# Substitutions in a nanobody modelled against NfuA

A cysteine, sharing a loop with a second cysteine three residues along, is the most distinctive feature of this largely helical site on NfuA, an iron–sulfur biogenesis protein from Eubacteriales.

Target sequence: MDNHETLQSIEAVIEKNVRPQLQAHGGDVEVISYDEDGVCRIRLLGHCSGCPSAFITTEEIIRAEVIRELPQVKDVVLVQETSQELLDFARSLMKGGRHV

Starting nanobody: QVQLQESGGGLVQPGGSLRLSCAASGRTEGIFLVSWFRQAPGKEREFVAVARWRGGEAFYADSVQGRFTVSRDDAKNTVYLQMNSLKPEDTAVYYCAIADRRGYDDYDVYWGQGTQVTVSA

Backbone model:
């Protein structure tokens, strides 16, 4: 299966198995690319994109679903400024991380 | 319920190395992030490093970049902080902290009790 066909299959998996869960939480997902390195790159949209708890969880779910259906895919990763978001989140933990 | 056990601190000469461990037990499947902090006498607690609990790169404070490395042993639910080229200013109590998800966008924070690192001039 070539990379274009694999990308189309990734979109189908996301539409069927992933997007409904994200939309239930006010979020969405955008597939950026599937490159020759075997890595699918995605971006989270809406509510999911602003909370590290949510976007890390979502990336893990998406990775698991995509690889389960399409074993040729080596990885699924977020394309965003993850370093700054993780750094900001870590600094918030020093303040006793407020959550319900 | 997550329990953390920190270890690996001690007394070391400048230029030496230590490896700290942060071992998690209990319900560890919800842990998504680990961070290291330190607090020197008379100073505020400061950020050292952060990484996802599973996979991915680690990110570091400027003061330790290139000298400290996060690694992990997933089978043991343990994260390590390898500290090389230690300097007296690295003297502090070191803490690991983890974020453990409770729901989709909710989480709890658990802190270790801290381990002393002393770099004697």
């Amino acid at each position: 299966m070539d990379n274009h066909e694999t990308l189309q299959s990734i979109e189908a998996v996301i539409e069927k198995n992933v997007r409904p869960q994200l939309q239930a939480h006010g979020g969405d997902v955008e597939v950026i690319s599937y490159d020759e390195d075997g890595v699918c790159r995605i971006r989270l949209l809406g509510h999911c994109s602003g909370c590290p708890s949510a976007f890390i969880t979502t990336e893990e779910i998406i990775r698991a679903e995509v690889i389960r259906e399409l074993p040729q895919v080596k990885d699924v990763v977020l394309v965003q400024e993850t370093s700054q978001e993780l750094l900001d989140f870590a600094r918030s933990l020093m303040k006793g991380g407020r959550h319900v | 319920q997550v329990q953390l056990q920190e270890s690996g601190g001690g007394l070391v000469q400048p230029g030496g190395s230590l490896r700290l461990s942060c071992a998690a037990s209990g319900r560890t499947e919800g842990i998504f992030l680990v961070s290291w902090f330190r607090q020197a006498p008379g100073k505020e607690r400061e950020f050292v490093a952060v990484a996802r609990w599973r996979g991915g790169e680690a990110f570091y404070a400027d003061s330790v970049q290139g000298r400290f490395t996060v690694s992990r042993d997933d089978a043991k639910n343990t994260v390590y902080l390898q500290m090389n080229s230690l300097k007296p200013e690295d003297t502090a109590v070191y803490y690991c902290a983890i974020a453990d998800r409770r729901g989709y966008d909710d989480y709890d924070v658990y802190w270790g009790q801290g381990t002393q690192v002393t770099v004697s001039a």

Both chains were numbered sequentially, without an antibody numbering scheme. Nothing was measured: the structures were predictions, and every binding outcome was inferred from them. Each variant was built on, and compared with, the template, meaning the best design so far. The first template was the starting nanobody, which could not be placed reliably on the target.

## 1. Positions 32 and 106

Changing F to Y at position 32 (CDR1) and D to W at position 106 (CDR3) was predicted to be harmful. Neither variant nor template had a dependable pose, so contacts offered no explanation.

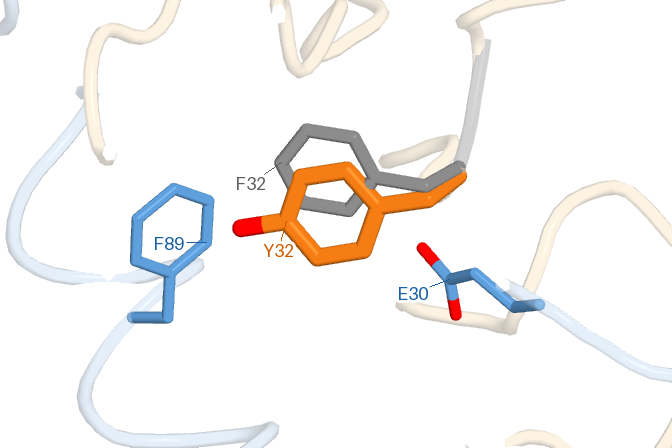
F to Y at position 32 near target E30 and F89, with the old binder laid onto the new pose (old side chain gray, new orange, target blue). These views use one predicted model apiece and draw its polar contacts as dashes; a bond that most other predictions lack is treated as absent in the text.

## 2. Positions 33, 99 and 104

With L to I at position 33, A to F at position 99 and Y to L at position 104, the modelled interaction got weaker. Placement remained uncertain, and no single substitution could be blamed.

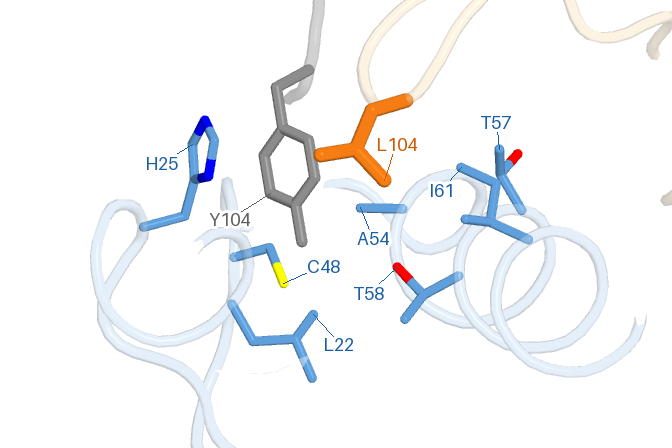
Y to L at position 104, with target L22, H25, T58 and I61.

## 3. Positions 32 and 107

F to I at position 32 and Y to E at position 107 were predicted to diminish binding. Two aromatic rings were removed, but without a reliable pose their roles were unknown.

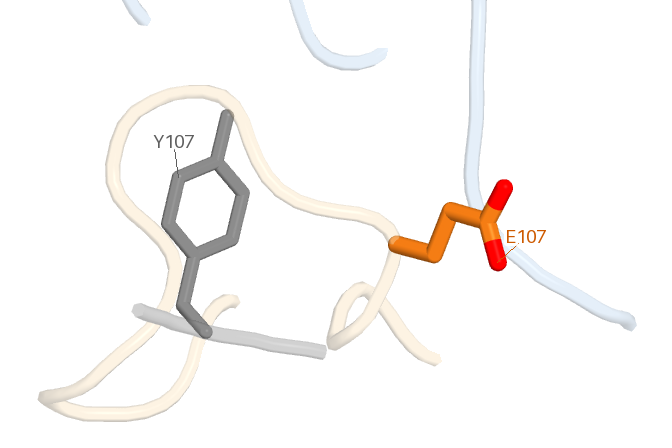
Y to E at position 107, with the old binder laid onto the new pose and no target residue close enough to draw.

## 4. Positions 52 and 55

In CDR2, R to Y at position 52 and G to A at position 55 left predicted binding essentially unchanged, and the template was kept. A tie between two uncertain poses said little about either position.

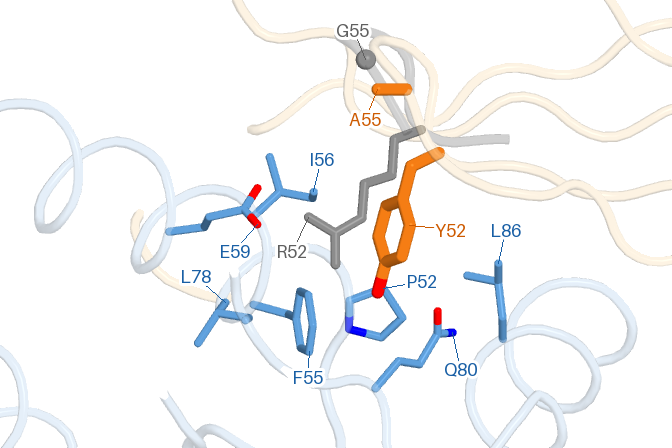
R to Y at position 52 and G to A at position 55, with target I56, E59 and L86.

## 5. Positions 57, 101 and 105

E to V at position 57, R to S at position 101 and D to Y at position 105 were predicted to boost binding, and this variant became the template. A credible pose emerged. Binder Y105 lay against target L22, H25, A54 and T58, with a backbone hydrogen bond to T58. Binder V57 only grazed target L86, as binder S101 did T57 and I61. The tyrosine plausibly contributed most, since a ring can cover nonpolar surface where a carboxylate is costly to bury, although it was not tested alone.

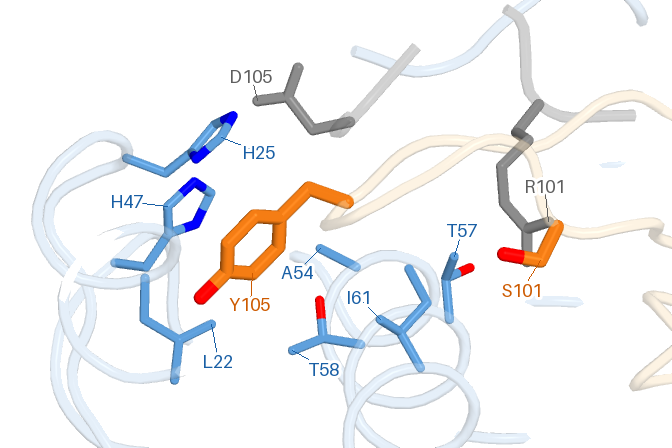
D to Y at position 105 and R to S at position 101, with target L22, H25, T57 and T58.

## 6. Positions 32 and 108

The modelled interaction got stronger with F to V at position 32 and D to A at position 108, and both were carried forward. Valine kept the phenylalanine's contacts with target I56, T57 and E60 but not F89, while position 108 still only brushed target R98. Binder S101 gained packing and a hydrogen bond with target T57, and binder R52 reached I56, although R52 and R54 lost salt bridges to target E60. The smaller residue may have let the loops settle differently.

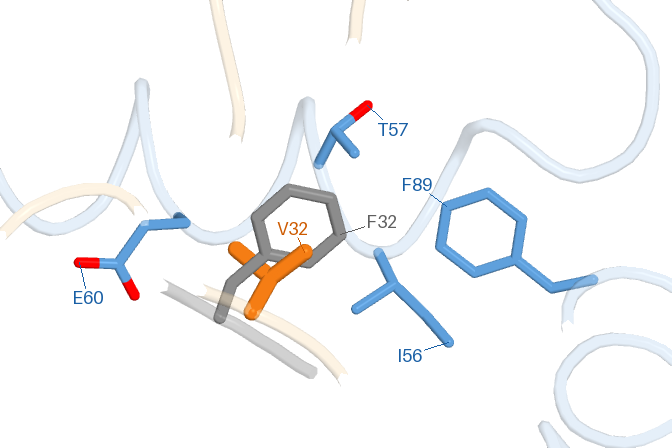
F to V at position 32, with target I56, T57, E60 and F89.

## 7. Positions 59 and 105

F to W at position 59 and Y to E at position 105 were predicted to be very harmful. The pose became unreliable. Binder F59 had rested on target S83, L86 and L87, while Y105 had extended its contacts to target C48 and C51. Glutamate probably suited that largely uncharged patch poorly, though the bulkier tryptophan was not excluded as a cause.

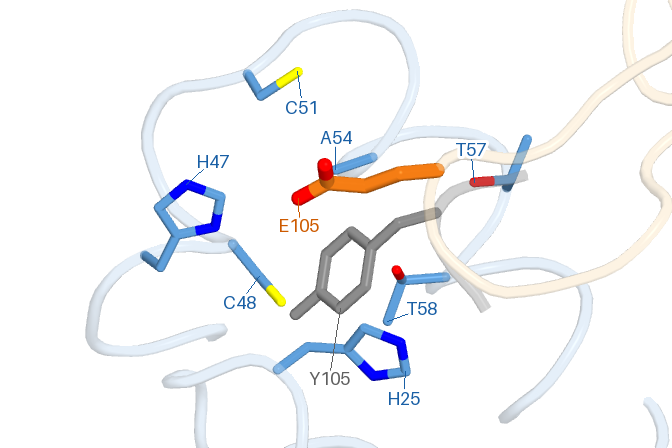
Y to E at position 105, with target H25, C48, C51 and T58.

## 8. Positions 29 and 103

E to F at position 29 and G to S at position 103 were predicted to be helpful, giving a new template. Position 29 lost its marginal contact with target E60, perhaps relieving repulsion, and position 103 still only skimmed target T57 and I61. Elsewhere, binder S35 met target F89, F37 met A90, and R45 hydrogen-bonded to the L93 backbone, while a few contacts lapsed, including binder V32 with target T57. The benefit therefore appeared indirect.

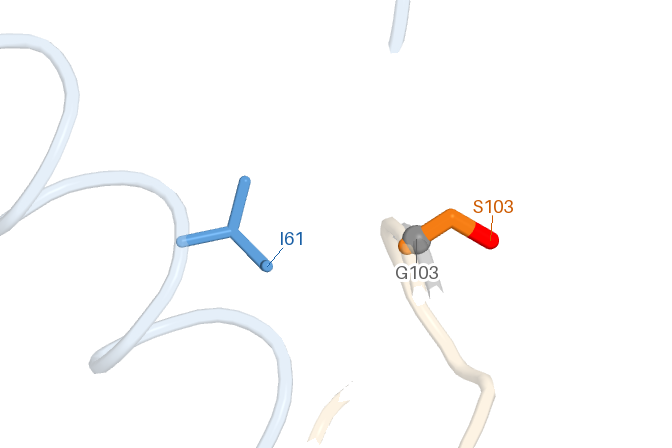
G to S at position 103, with target I61.

## 9. Positions 52 and 107

Predicted binding fell sharply with R to N at position 52 and Y to M at position 107. No dependable pose survived. Binder R52 had packed against target I56 and L86 and formed a salt bridge with E59, for which asparagine lacks both reach and charge. Binder Y107 had covered target P52, S53 and F89. Either loss could have mattered.

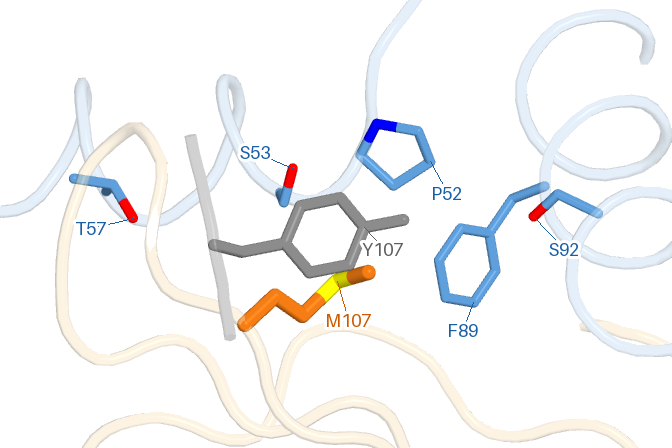
Y to M at position 107, with target P52, S53 and F89.

## 10. Positions 58, 101 and 105

A to P at position 58, S to R at position 101 and Y to D at position 105 made the modelled interaction much weaker. The pose was no longer credible. Two substitutions restored starting residues, removing the Y105 ring and placing a long, charged side chain where serine had fitted against target T57. Binder A58 had made no lasting contact, but proline could have strained its backbone.

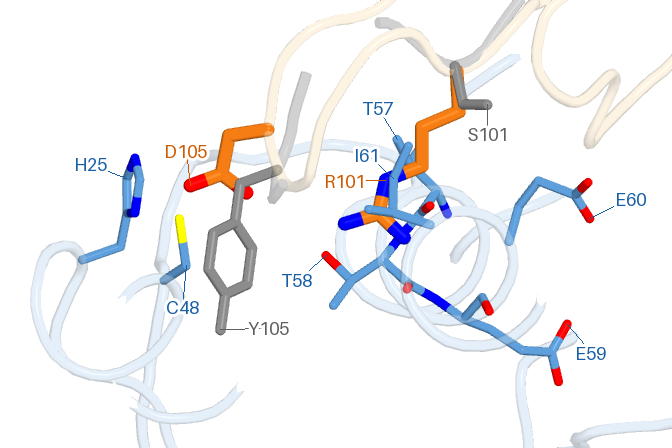
Y to D at position 105 and S to R at position 101, laid onto the earlier design's pose, with target H25, C48, T57 and T58.

## 11. Positions 54, 104 and 107

R to G at position 54, Y to W at position 104 and Y to V at position 107 were predicted to diminish binding greatly. Placement again became uncertain. Binder R54 had formed a salt bridge with target D75, and Y104 had lain among target V18, Q21, L22, T58 and I61. Losing that charge, crowding this patch and removing the Y107 ring were all possible causes.

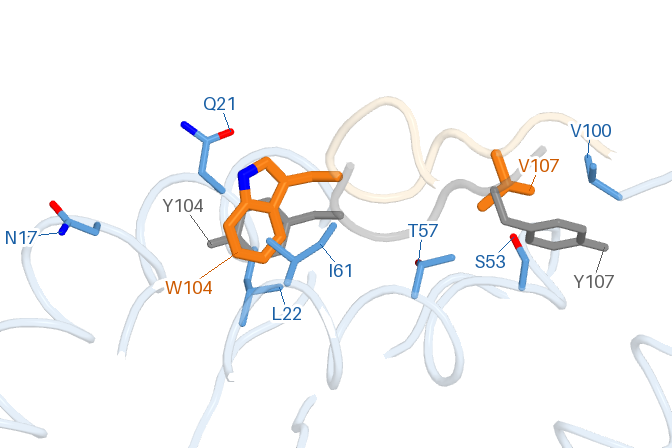
Y to W at position 104 and Y to V at position 107, with target Q21, L22, S53 and I61.

## 12. Positions 32 and 104

With V to Y at position 32 and Y to I at position 104, the modelled interaction weakened severely. Binder Y32 added target S53 to its contacts, but I104 no longer reached target V18, and the neighbouring Y105 slipped off target L22 and C48. Either substitution may have unseated CDR3.

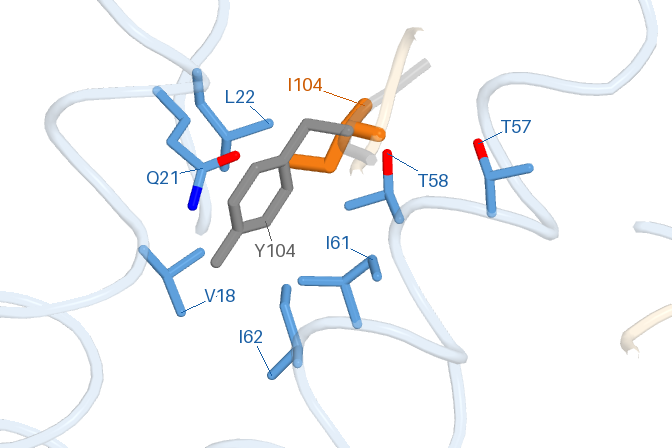
Y to I at position 104, with target V18, Q21, L22 and I61.

## 13. Positions 57 and 99

V to I at position 57 and A to S at position 99 were predicted to do considerable harm. Isoleucine packed more fully against target L86 and serine still met target F89, though binder R45 lost its hydrogen bond to target L93. A hydroxyl beside the F89 ring may have been unfavourable, but the contacts did not explain so large an effect.

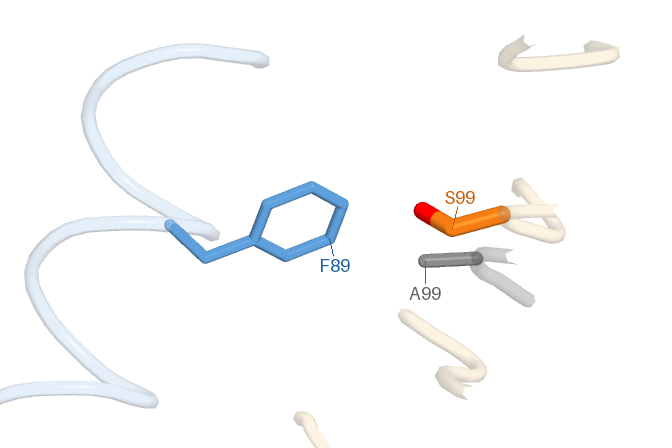
A to S at position 99, with target F89.

## 14. Positions 30 and 59

G to D at position 30 and F to L at position 59 weakened the modelled interaction. Where glycine had hardly met target E60, aspartate pressed a like charge against it, and binder V32 lost target I56. Leucine retained target S83, L86 and L87, though perhaps with less coverage than a ring.

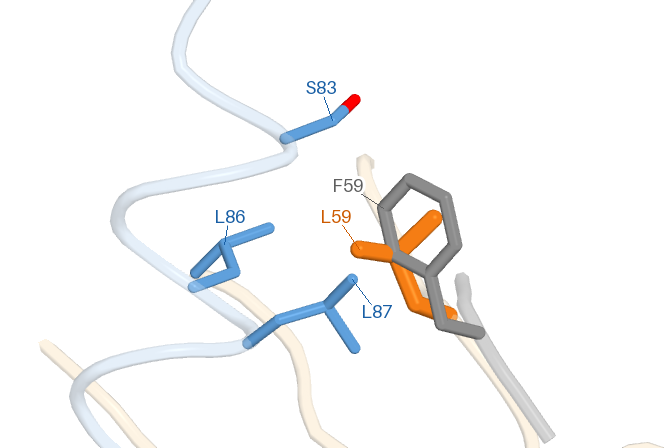
F to L at position 59, with target S83, L86 and L87.

## 15. Positions 52 and 105

R to Y at position 52 together with Y to D at position 105 was predicted to be strongly harmful. The pose was unreliable without the arginine that paired with target E59 or the ring beside target L22 and H25. Once more, an acid at binder position 105 accompanied a collapse.

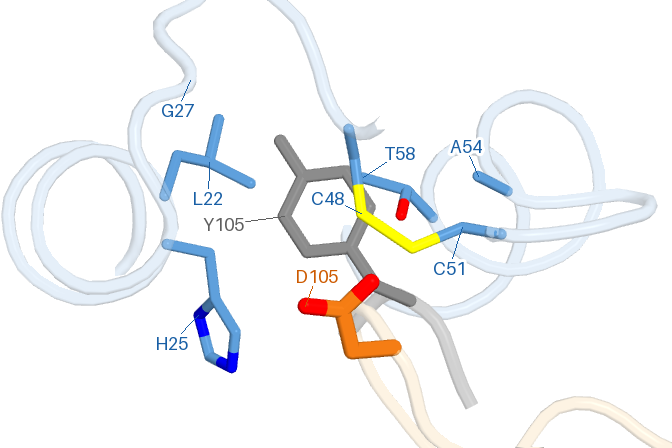
Y to D at position 105, laid onto the earlier design's pose, with target L22, H25, C48 and T58.

## 16. Positions 50 and 104

The modelled interaction got far weaker after V to M at position 50 and Y to T at position 104. The binder could not be placed with confidence. Its V50 had fitted against target L86 and A90, where methionine may have been too long, while threonine offered less nonpolar surface to the patch around target L22.

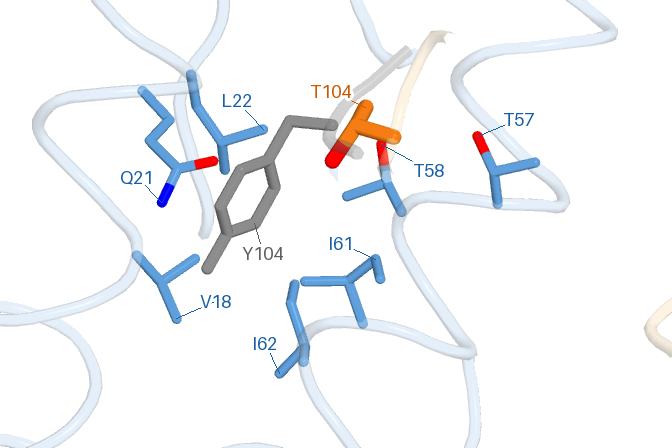
Y to T at position 104, with target V18, L22, T58 and I61.

## 17. Positions 59 and 104

F to L at position 59 and Y to S at position 104 were predicted to diminish binding. Leucine again kept its three target neighbours. Serine retained packing only with target T58, but made backbone hydrogen bonds to T57 and T58, which perhaps offset some of the lost surface.

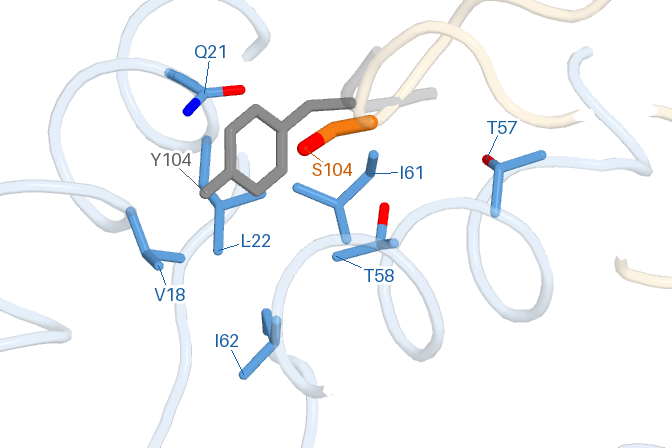
Y to S at position 104, with target L22, T57, T58 and I61.

## 18. Positions 104 and 105

Y to F at position 104 and Y to G at position 105 caused a large drop in predicted binding. Phenylalanine preserved all the target contacts of Y104, whereas glycine kept none of those of Y105, including the hydrogen bond to target T58. This pointed to position 105 as the likelier cause.

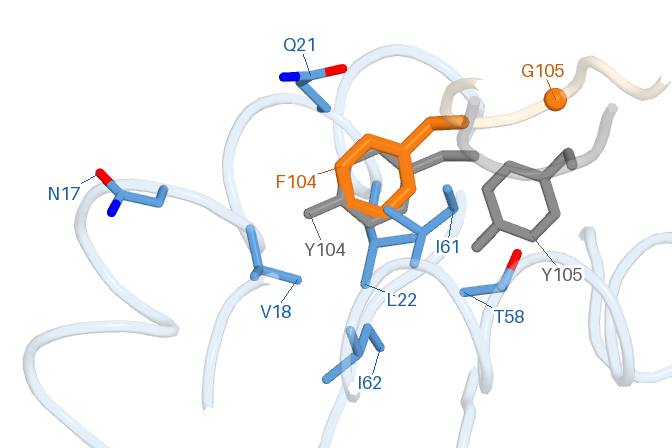
Y to F at position 104 and Y to G at position 105, with target V18, L22, T58 and I61.

## 19. Positions 59, 102 and 104

F to W at position 59, R to V at position 102 and Y to V at position 104 were together predicted to be harmless, without displacing the template. Tryptophan lost target S83 but held L86 and L87, and position 102 stayed peripheral. Binder V104 kept every target contact except V18. A ring at 104 thus seemed dispensable in this combination, and the collapse of variant 7 more probably arose from its glutamate.

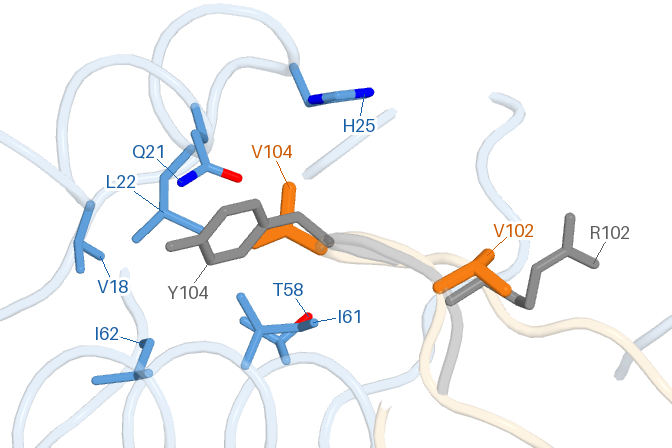
Y to V at position 104 and R to V at position 102, with target Q21, L22, T58 and I61.

## The best design and what the target wants

Variant 8, which incorporated the substitutions of variants 5 and 6, was the best overall. Its predicted binding was far stronger than that of the starting nanobody, although the modelled interface was only moderately certain.

Final nanobody: QVQLQESGGGLVQPGGSLRLSCAASGRTFGIVLVSWFRQAPGKEREFVAVARWRGGVAFYADSVQGRFTVSRDDAKNTVYLQMNSLKPEDTAVYYCAIADSRSYYDYAVYWGQGTQVTVSA

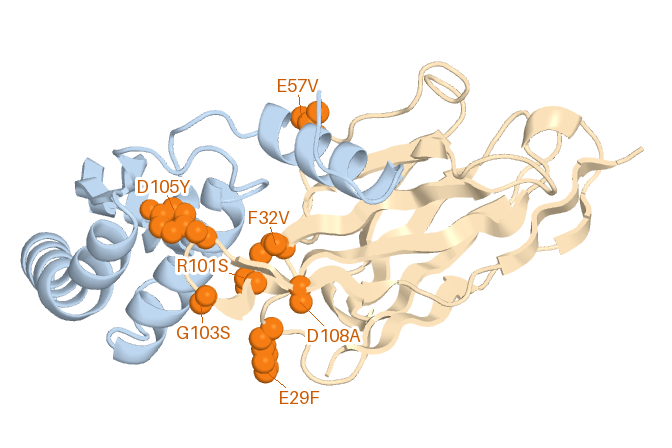
The whole final complex, with the target pale blue, the binder pale orange and side chains that differ from the start as orange spheres.

Because substitutions always came in groups, individual preferences remained inferences. The predictions most consistently favoured tyrosine at binder position 105, against target L22, H25, C48, A54 and T58. Beside it, position 104 suited a nonpolar contact with target L22 and I61, supplied by tyrosine or, in one combination, valine.

A second hydrophobic surface, spanning target L86 to M94, was covered by binder L33, V50, F59 and A99 and by framework F37, F47 and W111. The better models kept aromatics at binder positions 59 and 107, compact side chains at 32, 50, 99 and 101, and arginines at 52 and 54 to pair with target E59 and D75.

The predictions argued against an acid or glycine at binder position 105, negative charge facing target E60, and added bulk at positions 32 and 50.